Edits to an 83-residue minibinder against a Bet v I/Major latex protein domain-containing protein from Liquorilactobacillus

The target is a Bet v I/Major latex protein domain-containing protein from Liquorilactobacillus, and the binder is a minibinder that is edited step by step, each variant being compared with the best design so far, the incumbent.

Target sequence: MNFIIDSYEAEIVQGEINDFKIGFSASNSDGESLTYSAKVFKKDLSEGKELKDTIMNDVTVIAMNKLKSYIAATE
Starting binder sequence: SRELEMLSLMKNALIDAIEAYRRGPRTPRSRKRAEKAVAKILQRYSKFMDEKEIESARKQALEILDNPDQPEYRLRMFPRYQV

Backbone model:
Amino acid sequence: MNFIIDSYEAEIVQGEINDFKIGFSASNSDGESLTYSAKVFKKDLSEGKELKDTIMNDVTVIAMNKLKSYIAATE
Amino acid sequence: SRELEMLSLMKNALIDAIEAYRRGPRTPRSRKRAEKAVAKILQRYSKFMDEKEIESARKQALEILDNPDQPEYRLRMFPRYQV
Repeated sequence: MNFIIDSYEAEIVQGEINDFKIGFSASNSDGESLTYSAKVFKKDLSEGKELKDTIMNDVTVIAMNKLKSYIAATE
Repeated sequence: SRELEMLSLMKNALIDAIEAYRRGPRTPRSRKRAEKAVAKILQRYSKFMDEKEIESARKQALEILDNPDQPEYRLRMFPRYQV
């Protein structure tokens, strides 16, 4: 299953980036599919990092790590 | 990827141009400057987007400029890149 980024959105509040919203989709040749949407906030970054300085590649990694954590929580 | 990095840079440039208008004098002249800045930014990054993505970004930026007193706004892109 290959994930693609199908949307990327920055929300700006009072002139500052408040969050990124990343949309993913995936499908395989057997007709199975998945969609996943995540928000990335400043609290999701390493200490001292700012959203404005976080490139889309890093936002993607953070969002996928959050998904892995959510899945692991579903015993 | 380099495309995702360039789109991130474009986003920051668009935000800077939009905020320069929202925080400064909102005159016909400053509006024209903001529109030109948006156009120049989109032209600079145009090889990383198709025409539909460019037009979407332009329309979003213009709509945000038309509503400068909104407390928040969003910039959306549809990159369709493999992770």

Every structure described here is a computed model, and every effect on binding is a prediction drawn from such models, not a measurement.

Consider R76T, an edit on the binder's first strand. Relative to the incumbent, here the starting design, the predicted affinity of this binder for the target is neither raised nor lowered. R76 lies against the target's E9. T76 still touches E9 and also forms a hydrogen bond with it. Arginine offers a positive charge to an acidic residue and threonine does not, so the new hydrogen bond may make up for the lost charge attraction. The edit is not carried forward, and the starting design remains the incumbent.

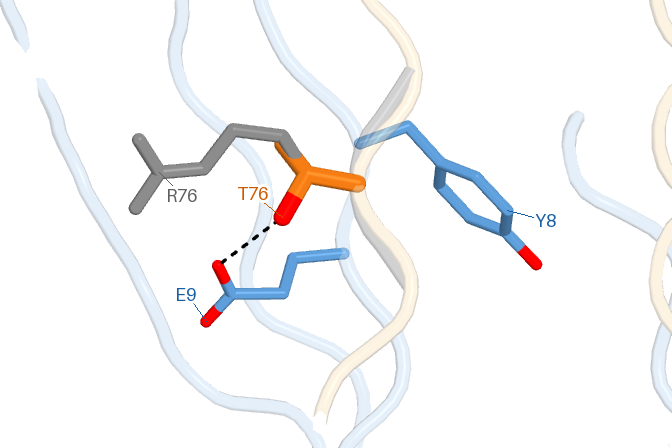
Close-up of the edit R76T beside the target's Y8 and E9, with the old side chain in gray, the new one in orange and the target's residues in blue. Throughout, dashed lines are the polar contacts of just the one model drawn; some don't hold up in repeat predictions, and the text doesn't count them.

If S1K and Y81D were made together, binding of this binder to the target would probably be untouched, according to the models. S1, at the start of the chain, makes only slight contact with the target's N57, and K1 makes no lasting contact at all. Y81, in the loop near the end of the chain, pairs backbone to backbone with the target's I5, whereas D81 only grazes that residue. Elsewhere the binder's K11 loses its contact with the target's Y8 and V83 loses T60, while L75 gains I12. Most of these changes are losses, so the contacts do not explain why the prediction holds level. Neither edit is kept.

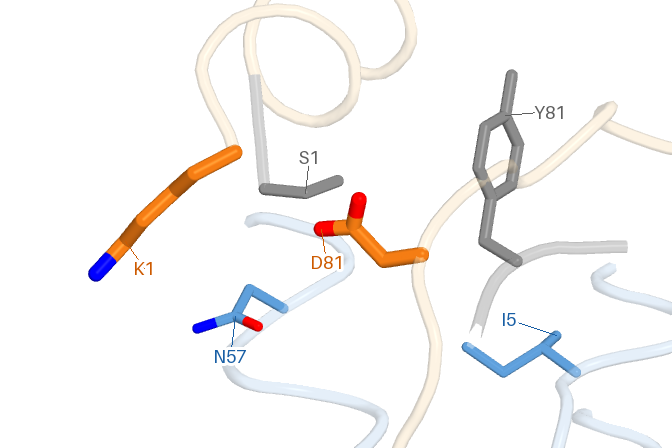
Close-up of the edits S1K and Y81D, with the target's I5 and N57 drawn.

It is R76T together with P79L that is being evaluated, and the resulting binder is predicted to be a tighter binder of the target than the incumbent. At position 76 the change is the one already described: T76 touches E9 and hydrogen-bonds to it. P79, in the loop after the strand, lies against the target's I5, S7, Y8 and M56. L79 keeps I5 and S7, gives up Y8 and M56, and gains a backbone-to-backbone hydrogen bond with D6. The neighboring R80 now reaches I4. Since R76T alone is predicted to change nothing, the gain seems to need P79L, though P79L is not tested by itself. A plausible reason is that leucine's backbone is freer to hydrogen-bond than proline's. Both edits are carried forward, and this variant becomes the incumbent.

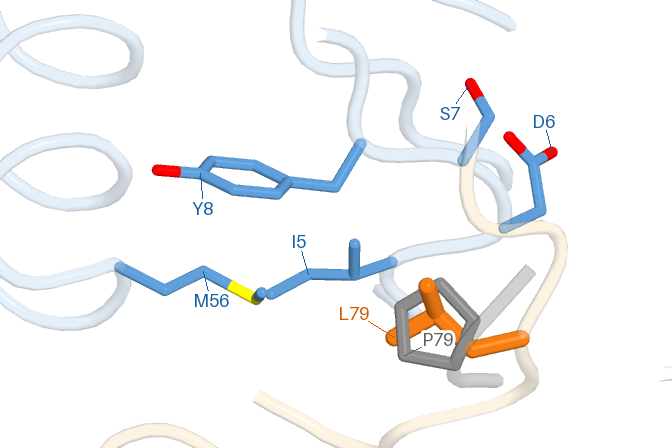
Close-up of the edit P79L, with the target's I5, D6, S7, Y8 and M56 drawn.

Grafting V83S onto the incumbent loosens its predicted grip on the target. V83 is the binder's last residue. It pairs backbone to backbone with the target's F3, and its side chain sits among F3, I4, I5, F24 and T60. S83 keeps no lasting contact with the target. The effect spreads: L79 loses its backbone hydrogen bond with D6 and its contact with S7, and S8 on the first helix loses I55, against a single gain, L7 touching M56. Serine is small and polar, which probably suits this largely hydrophobic patch poorly. The incumbent keeps V83.

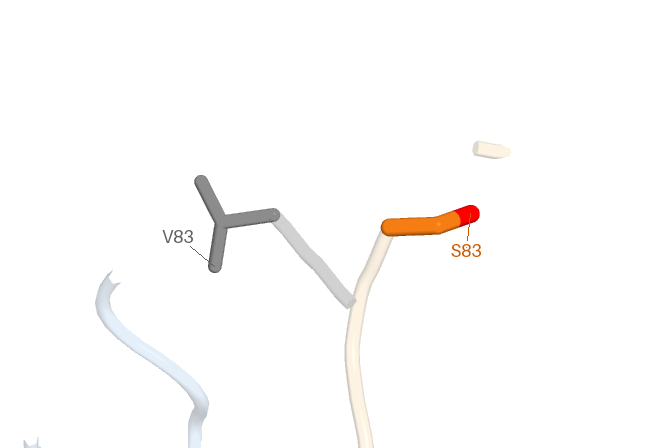
Close-up of the edit V83S, with the old binder laid onto the new pose and no target residue close enough to be drawn.

As for L75E, the binder ends up binding far worse, by prediction. L75 sits in the middle of the first strand and pairs backbone to backbone with the target's A10. With E75, the modelling no longer yields a placement on the target that can be trusted, so there are no new contacts to compare. The one contact listed for L75 involves only its backbone, and so does not by itself explain so large a loss. The inference is limited: a charged side chain appears to be badly tolerated where a hydrophobic one stood. L75 stays in the incumbent.

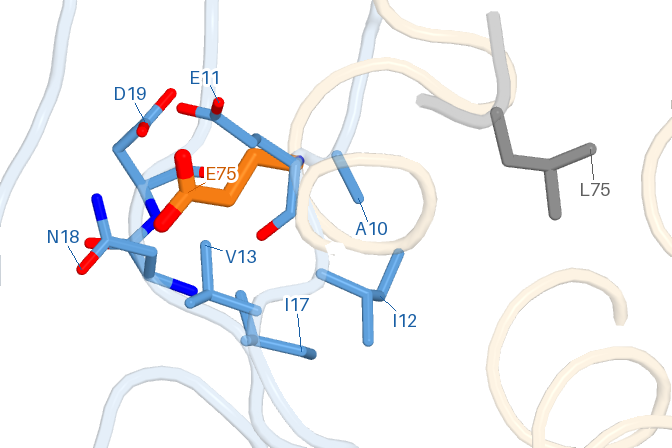
Close-up of the edit L75E, with the variant laid onto the earlier design's pose and the target's A10, E11, I12, V13, I17, N18 and D19 drawn.

Consider R74K. Relative to the incumbent, the affinity of this binder for the target is predicted to be raised. R74, on the first strand, lies against the target's E9 and E11 and forms salt bridges with both, but it also comes close to K39, which carries the same charge. K74 still lies against E9 and E11. The model of this variant shows neither the salt bridges nor the closeness to K39, and L79 loses its contact with S7. Relief from the repulsion of K39 may outweigh the weaker pairing with the two glutamates. R74K is carried forward, and the incumbent now has K74, T76 and L79.

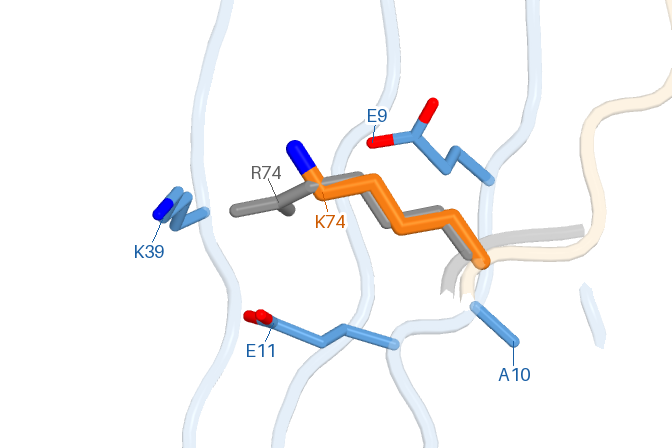
Close-up of the edit R74K, with the target's E9, A10, E11 and K39 drawn.

If K74A and Q82M were made together, binding of this binder to the target would probably be severely compromised, the models suggest. K74 lies along the target's E9 and E11, while Q82, next to the end of the chain, makes slight contact with N2, F3 and I4. With both edits in place the binder loses any dependable modelled position on the target. Alanine is short and uncharged, so it can offer the two glutamates neither lysine's reach nor its positive charge, which may account for much of the damage. Q82M is made at the same time, however, and its share cannot be separated. The incumbent is unchanged.

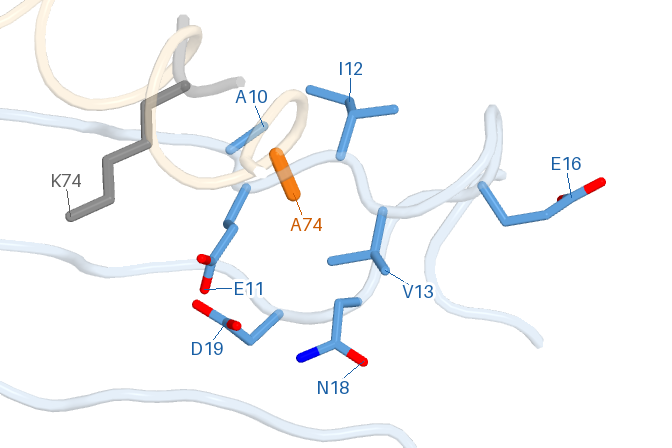
Close-up of the edit K74A, with the variant laid onto the earlier design's pose and the target's A10, E11, I12, V13, E16, N18 and D19 drawn.

It is E72K with Q82P that is being evaluated, and the resulting binder is predicted to be a tighter binder of the target than the incumbent. E72, at the start of the first strand, lies against the target's V13 but sits near E11, which is also negative. K72 keeps the contact with V13 and removes the clash of like charges. P82 makes slight contact with F3 and I4, much as Q82 does, without the touch on N2. The swap of charge beside E11 is the likelier source of the gain, but the two edits are not tested apart. Both are carried forward, and the variant becomes the incumbent.

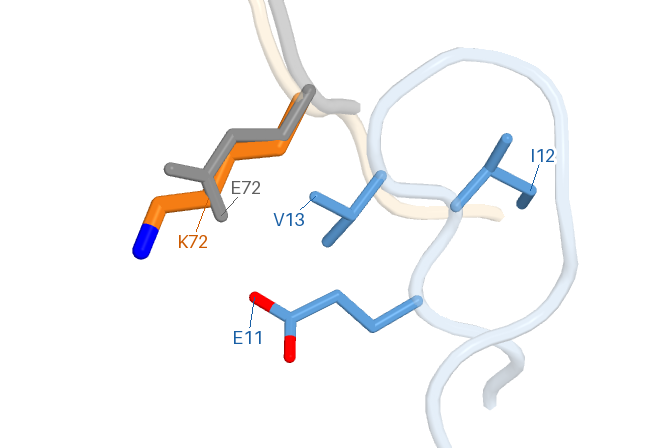
Close-up of the edit E72K, with the target's E11, I12 and V13 drawn.

Grafting L75K and V83A onto the incumbent greatly loosens its predicted grip on the target. L75 brings its backbone pairing with the target's A10. V83 brings its backbone pairing with F3 and its contacts with F3, I4, I5, F24 and T60. In the double variant no reliable placement on the target remains, so nothing can be said of what K75 or A83 touches. L75E alone has a loss of the same size, while V83S alone has a smaller one, which hints that L75K does more of the harm. If so, a charge of either sign is unwelcome at position 75. The pairing leaves this unproven, and both original residues stay.

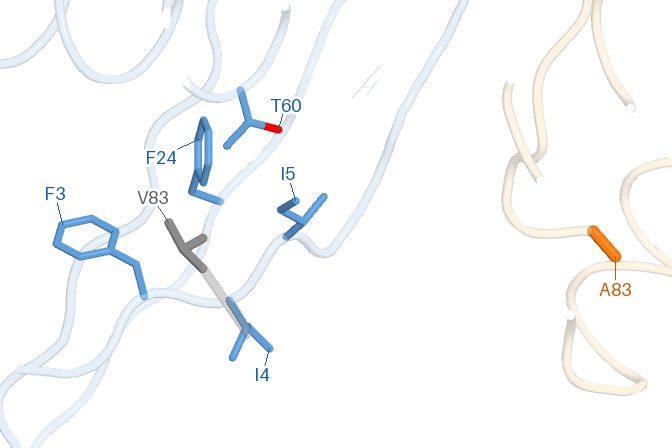
Close-up of the edit V83A, with the variant laid onto the earlier design's pose and the target's F3, I4, I5, F24 and T60 drawn.

As for E3R, the binder ends up binding about as well as before, by prediction. Position 3 is near the start of the first helix, and neither E3 nor R3 has a lasting contact with the target. The edit reverses a charge, but apparently too far from the target to matter. It is not carried forward.

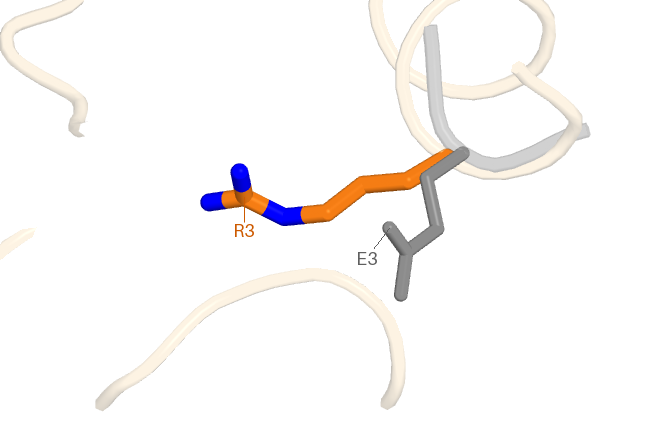
Close-up of the edit E3R, with no target residue close enough to be drawn.

Consider Y73L. Relative to the incumbent, the affinity of this binder for the target is predicted to be greatly lowered. Y73, on the first strand, pairs backbone to backbone with the target's I12 and lies against its side chain. L73 does both as well. Around it, P71 loses its backbone pairing with Q14, and K72 touches E11 but comes near the like-charged K39. R23, on the binder, gains a hydrogen bond to the backbone of G15. These shifts seem too small to explain the size of the loss. What leucine plainly lacks is tyrosine's aromatic ring and hydroxyl group, and one or both may matter here. The incumbent keeps Y73.

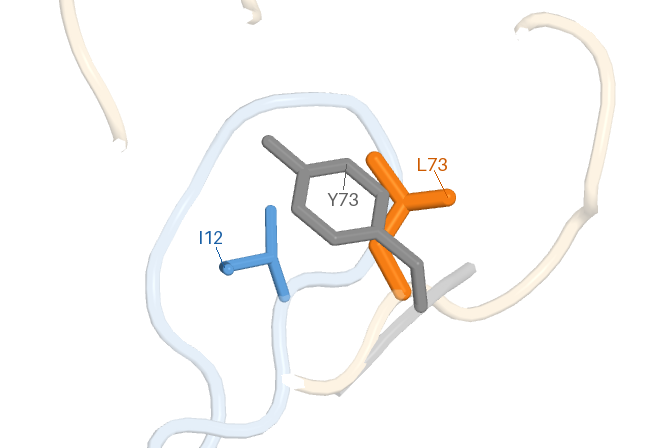
Close-up of the edit Y73L, with the target's I12 drawn.

If F78L were made, binding of this binder to the target would probably be untouched, according to the models. F78, near the end of the first strand, makes slight contact with the target's D6 and S7, and L78 does the same. R80 gains a backbone-to-backbone hydrogen bond with I5. Both side chains are hydrophobic and neither is deeply engaged, which fits the level result. F78 remains in the incumbent.

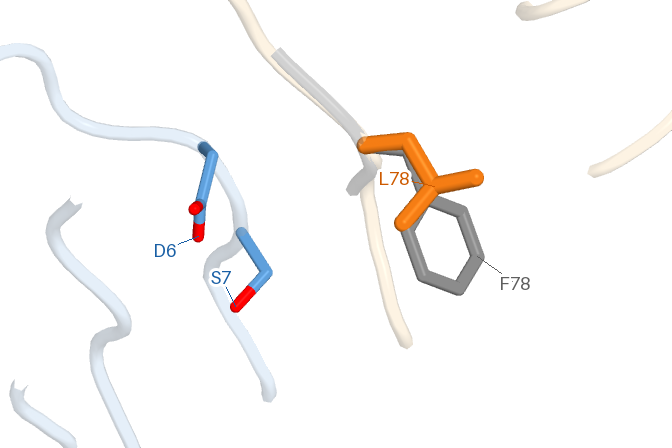
Close-up of the edit F78L, with the target's D6 and S7 drawn.

It is A57L that is being evaluated, and the resulting binder is predicted to be a tighter binder of the target than the incumbent. Position 57 is on the binder's third helix, and neither A57 nor L57 has a lasting contact with the target. The one listed change is a backbone hydrogen bond between R80 and the target's I5, the same gain that accompanies F78L without any predicted benefit. The contacts therefore do not explain the result. The larger hydrophobic side chain might steady the binder's own fold, but that is a guess. A57L is carried forward, and the variant becomes the incumbent.

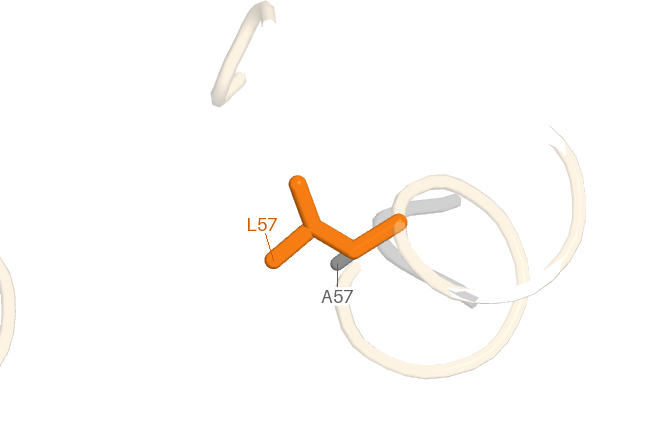
Close-up of the edit A57L, with no target residue close enough to be drawn.

Grafting Y81Q onto the incumbent leaves its predicted grip on the target unchanged. Y81 pairs backbone to backbone with the target's I5 and also rests its side chain there. Q81 keeps the backbone pairing and loses the side-chain contact, while L4, on the first helix, now touches I5. That new hydrophobic contact may replace what the tyrosine gave. Y81 stays.

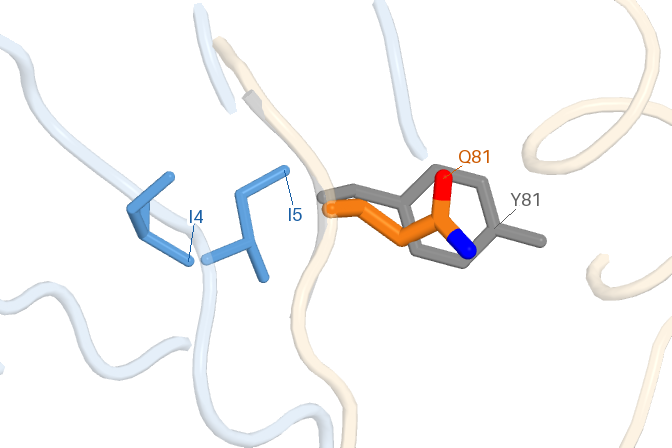
Close-up of the edit Y81Q, with the target's I4 and I5 drawn.

As for K11L, the binder ends up binding better, by prediction. K11, on the first helix, lies against the target's Y8 and F20. L11 keeps Y8 and lets go of F20. Elsewhere E5 gains contact with I55, and F78 with S7. An uncharged, hydrophobic leucine probably suits the aromatic Y8 better than a charged lysine does, even with one neighbor fewer. K11L is carried forward, and the variant becomes the incumbent.

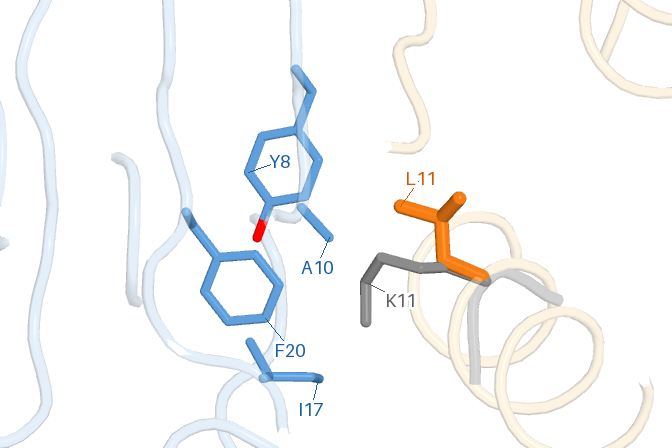
Close-up of the edit K11L, with the target's Y8, A10, I17 and F20 drawn.

Consider L11T with R80V. Relative to the incumbent, the affinity of this binder for the target is predicted to be neither raised nor lowered. L11 lies against the target's Y8, whereas T11 only brushes Y8 and A10. R80, in the loop after the strand, lies against I4, whereas V80 only brushes I4 and I5. Both positions lose some contact, yet the prediction holds, and the contacts do not say why. One edit could also be masking the other. Neither is kept.

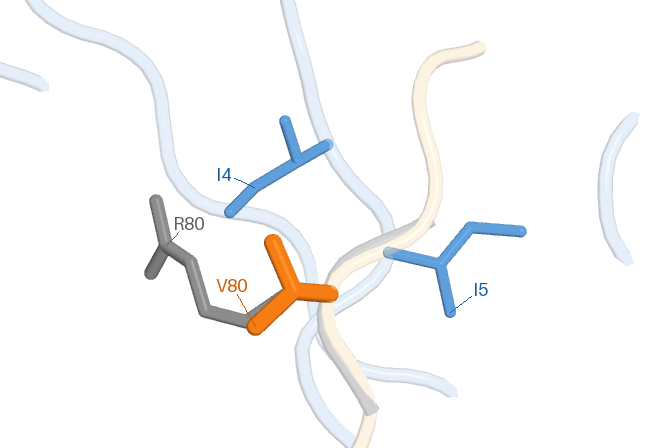
Close-up of the edit R80V, with the target's I4 and I5 drawn.

If L11R and L79K were made together, binding of this binder to the target would probably be compromised, the models suggest. R11 gains a good deal over L11: hydrogen bonds to Y8 and to the backbone of K52, and contact with I17 and F20. K79 goes the other way. L79 lies against I5 and M56 and pairs backbone to backbone with D6, and K79 only skims I5, D6 and S7. M77 gains M56 and R80 gains D6, but the balance is still predicted to be unfavorable. The loss of a hydrophobic side chain and a backbone pairing at 79 may be what outweighs the gains at 11, though the two edits are not separated. The incumbent keeps both leucines.

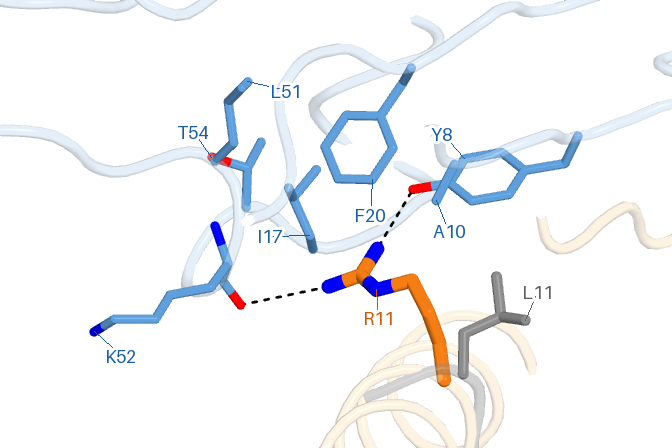
Close-up of the edit L11R, with the target's Y8, A10, I17, F20, L51, K52 and T54 drawn.

It is Y81H that is being evaluated, and the resulting binder is predicted to be as tight a binder of the target as the incumbent. H81 keeps the backbone pairing with the target's I5 and, like Q81, loses the side-chain contact with it. L79 exchanges M56 for S7, and V83 loses I5. Since the backbone pairing survives, the side chain at 81 may matter rather little. The edit is not carried forward.

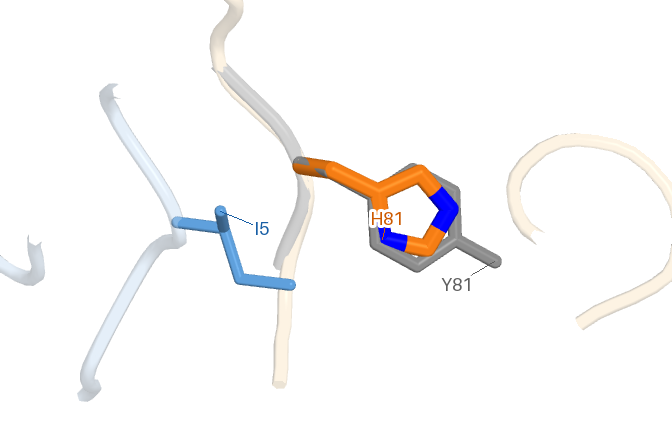
Close-up of the edit Y81H, with the target's I5 drawn.

Grafting Y73K and V83Y onto the incumbent loosens its predicted grip on the target. K73 keeps both the backbone pairing and the contact with the target's I12. Y83 keeps its backbone pairing with F3 and its contacts with F3, F24 and T60, gains M64, and loses I4 and I5. Around them, P71 loses its pairing with Q14, K72 leaves V13 for E11 and comes near K39, and the salt bridge of K74 moves from E9 to E11. Y73L is also predicted to bind worse, with the same changes at P71 and K72, so the loss of the aromatic residue at 73 is a reasonable suspect. V83Y could contribute too. Neither edit is kept.

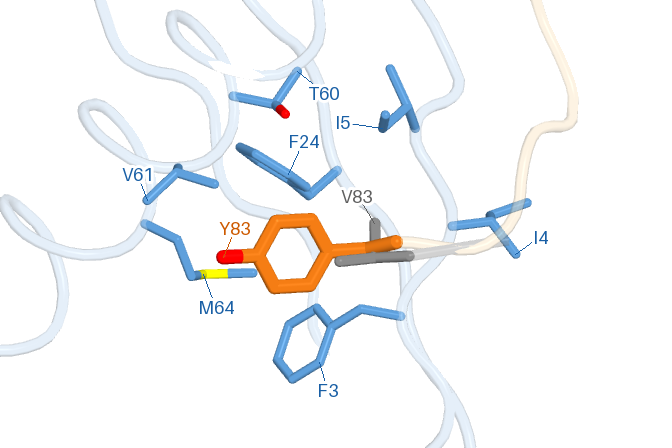
Close-up of the edit V83Y, with the target's F3, I4, I5, F24, T60, V61 and M64 drawn.

The best design overall is therefore the incumbent formed when K11L was added. It differs from the starting design by K11L, A57L, E72K, R74K, R76T, P79L and Q82P, and it is predicted to bind the target far more tightly than that design does.

Final binder sequence: SRELEMLSLMLNALIDAIEAYRRGPRTPRSRKRAEKAVAKILQRYSKFMDEKEIESLRKQALEILDNPDQPKYKLTMFLRYPV

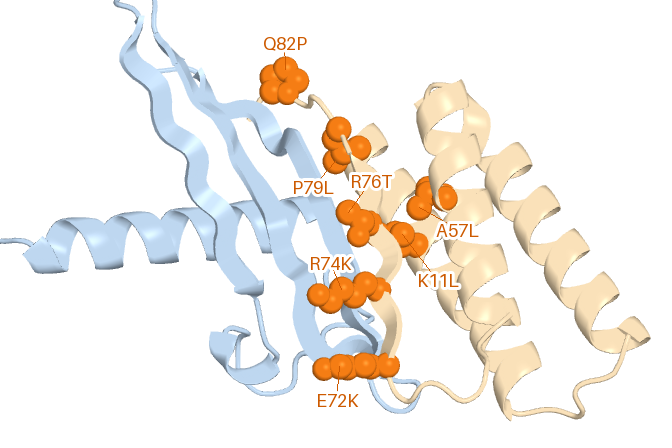
The whole final complex, with the target in pale blue, the binder in pale orange, and the side chains that differ from the start shown as orange spheres.

What the predictions favor for this target is a binder strand laid along the target's own edge, from Q14 back to F3, with a helix beside it. Backbone pairing from P71 to V83 carries much of the modelled interface, and the side chains must leave it intact. On the strand, the target's E9 and E11 favor lysine at 74. Alanine there goes with a collapse, though Q82M was made alongside it. Lysine also appears to suit position 72 better than glutamate, with the caution that Q82P came with it. Position 73 favors tyrosine over leucine and probably over lysine, and position 75 favors leucine over glutamate and probably over lysine, even though the listed contacts do not fully show why. At the end of the chain, V83 suits the hydrophobic pocket of F3, I4, I5 and F24. Serine is predicted to be worse there, and alanine and tyrosine appear only in losing pairs. Leucine at 79 seems a better choice than proline, and lysine is doubtful. On the helix, leucine at 11 is favored over lysine beside Y8, while threonine and arginine were tried only in company. Positions 3, 78 and 81 tolerate the changes tried, so they offer room for other needs. The things to avoid are negative charge next to E9 and E11, charge at position 75, and small polar residues in the pocket around F3. A57L is a reminder that a residue with no contact with the target can still shift the prediction, for reasons the contacts do not reveal.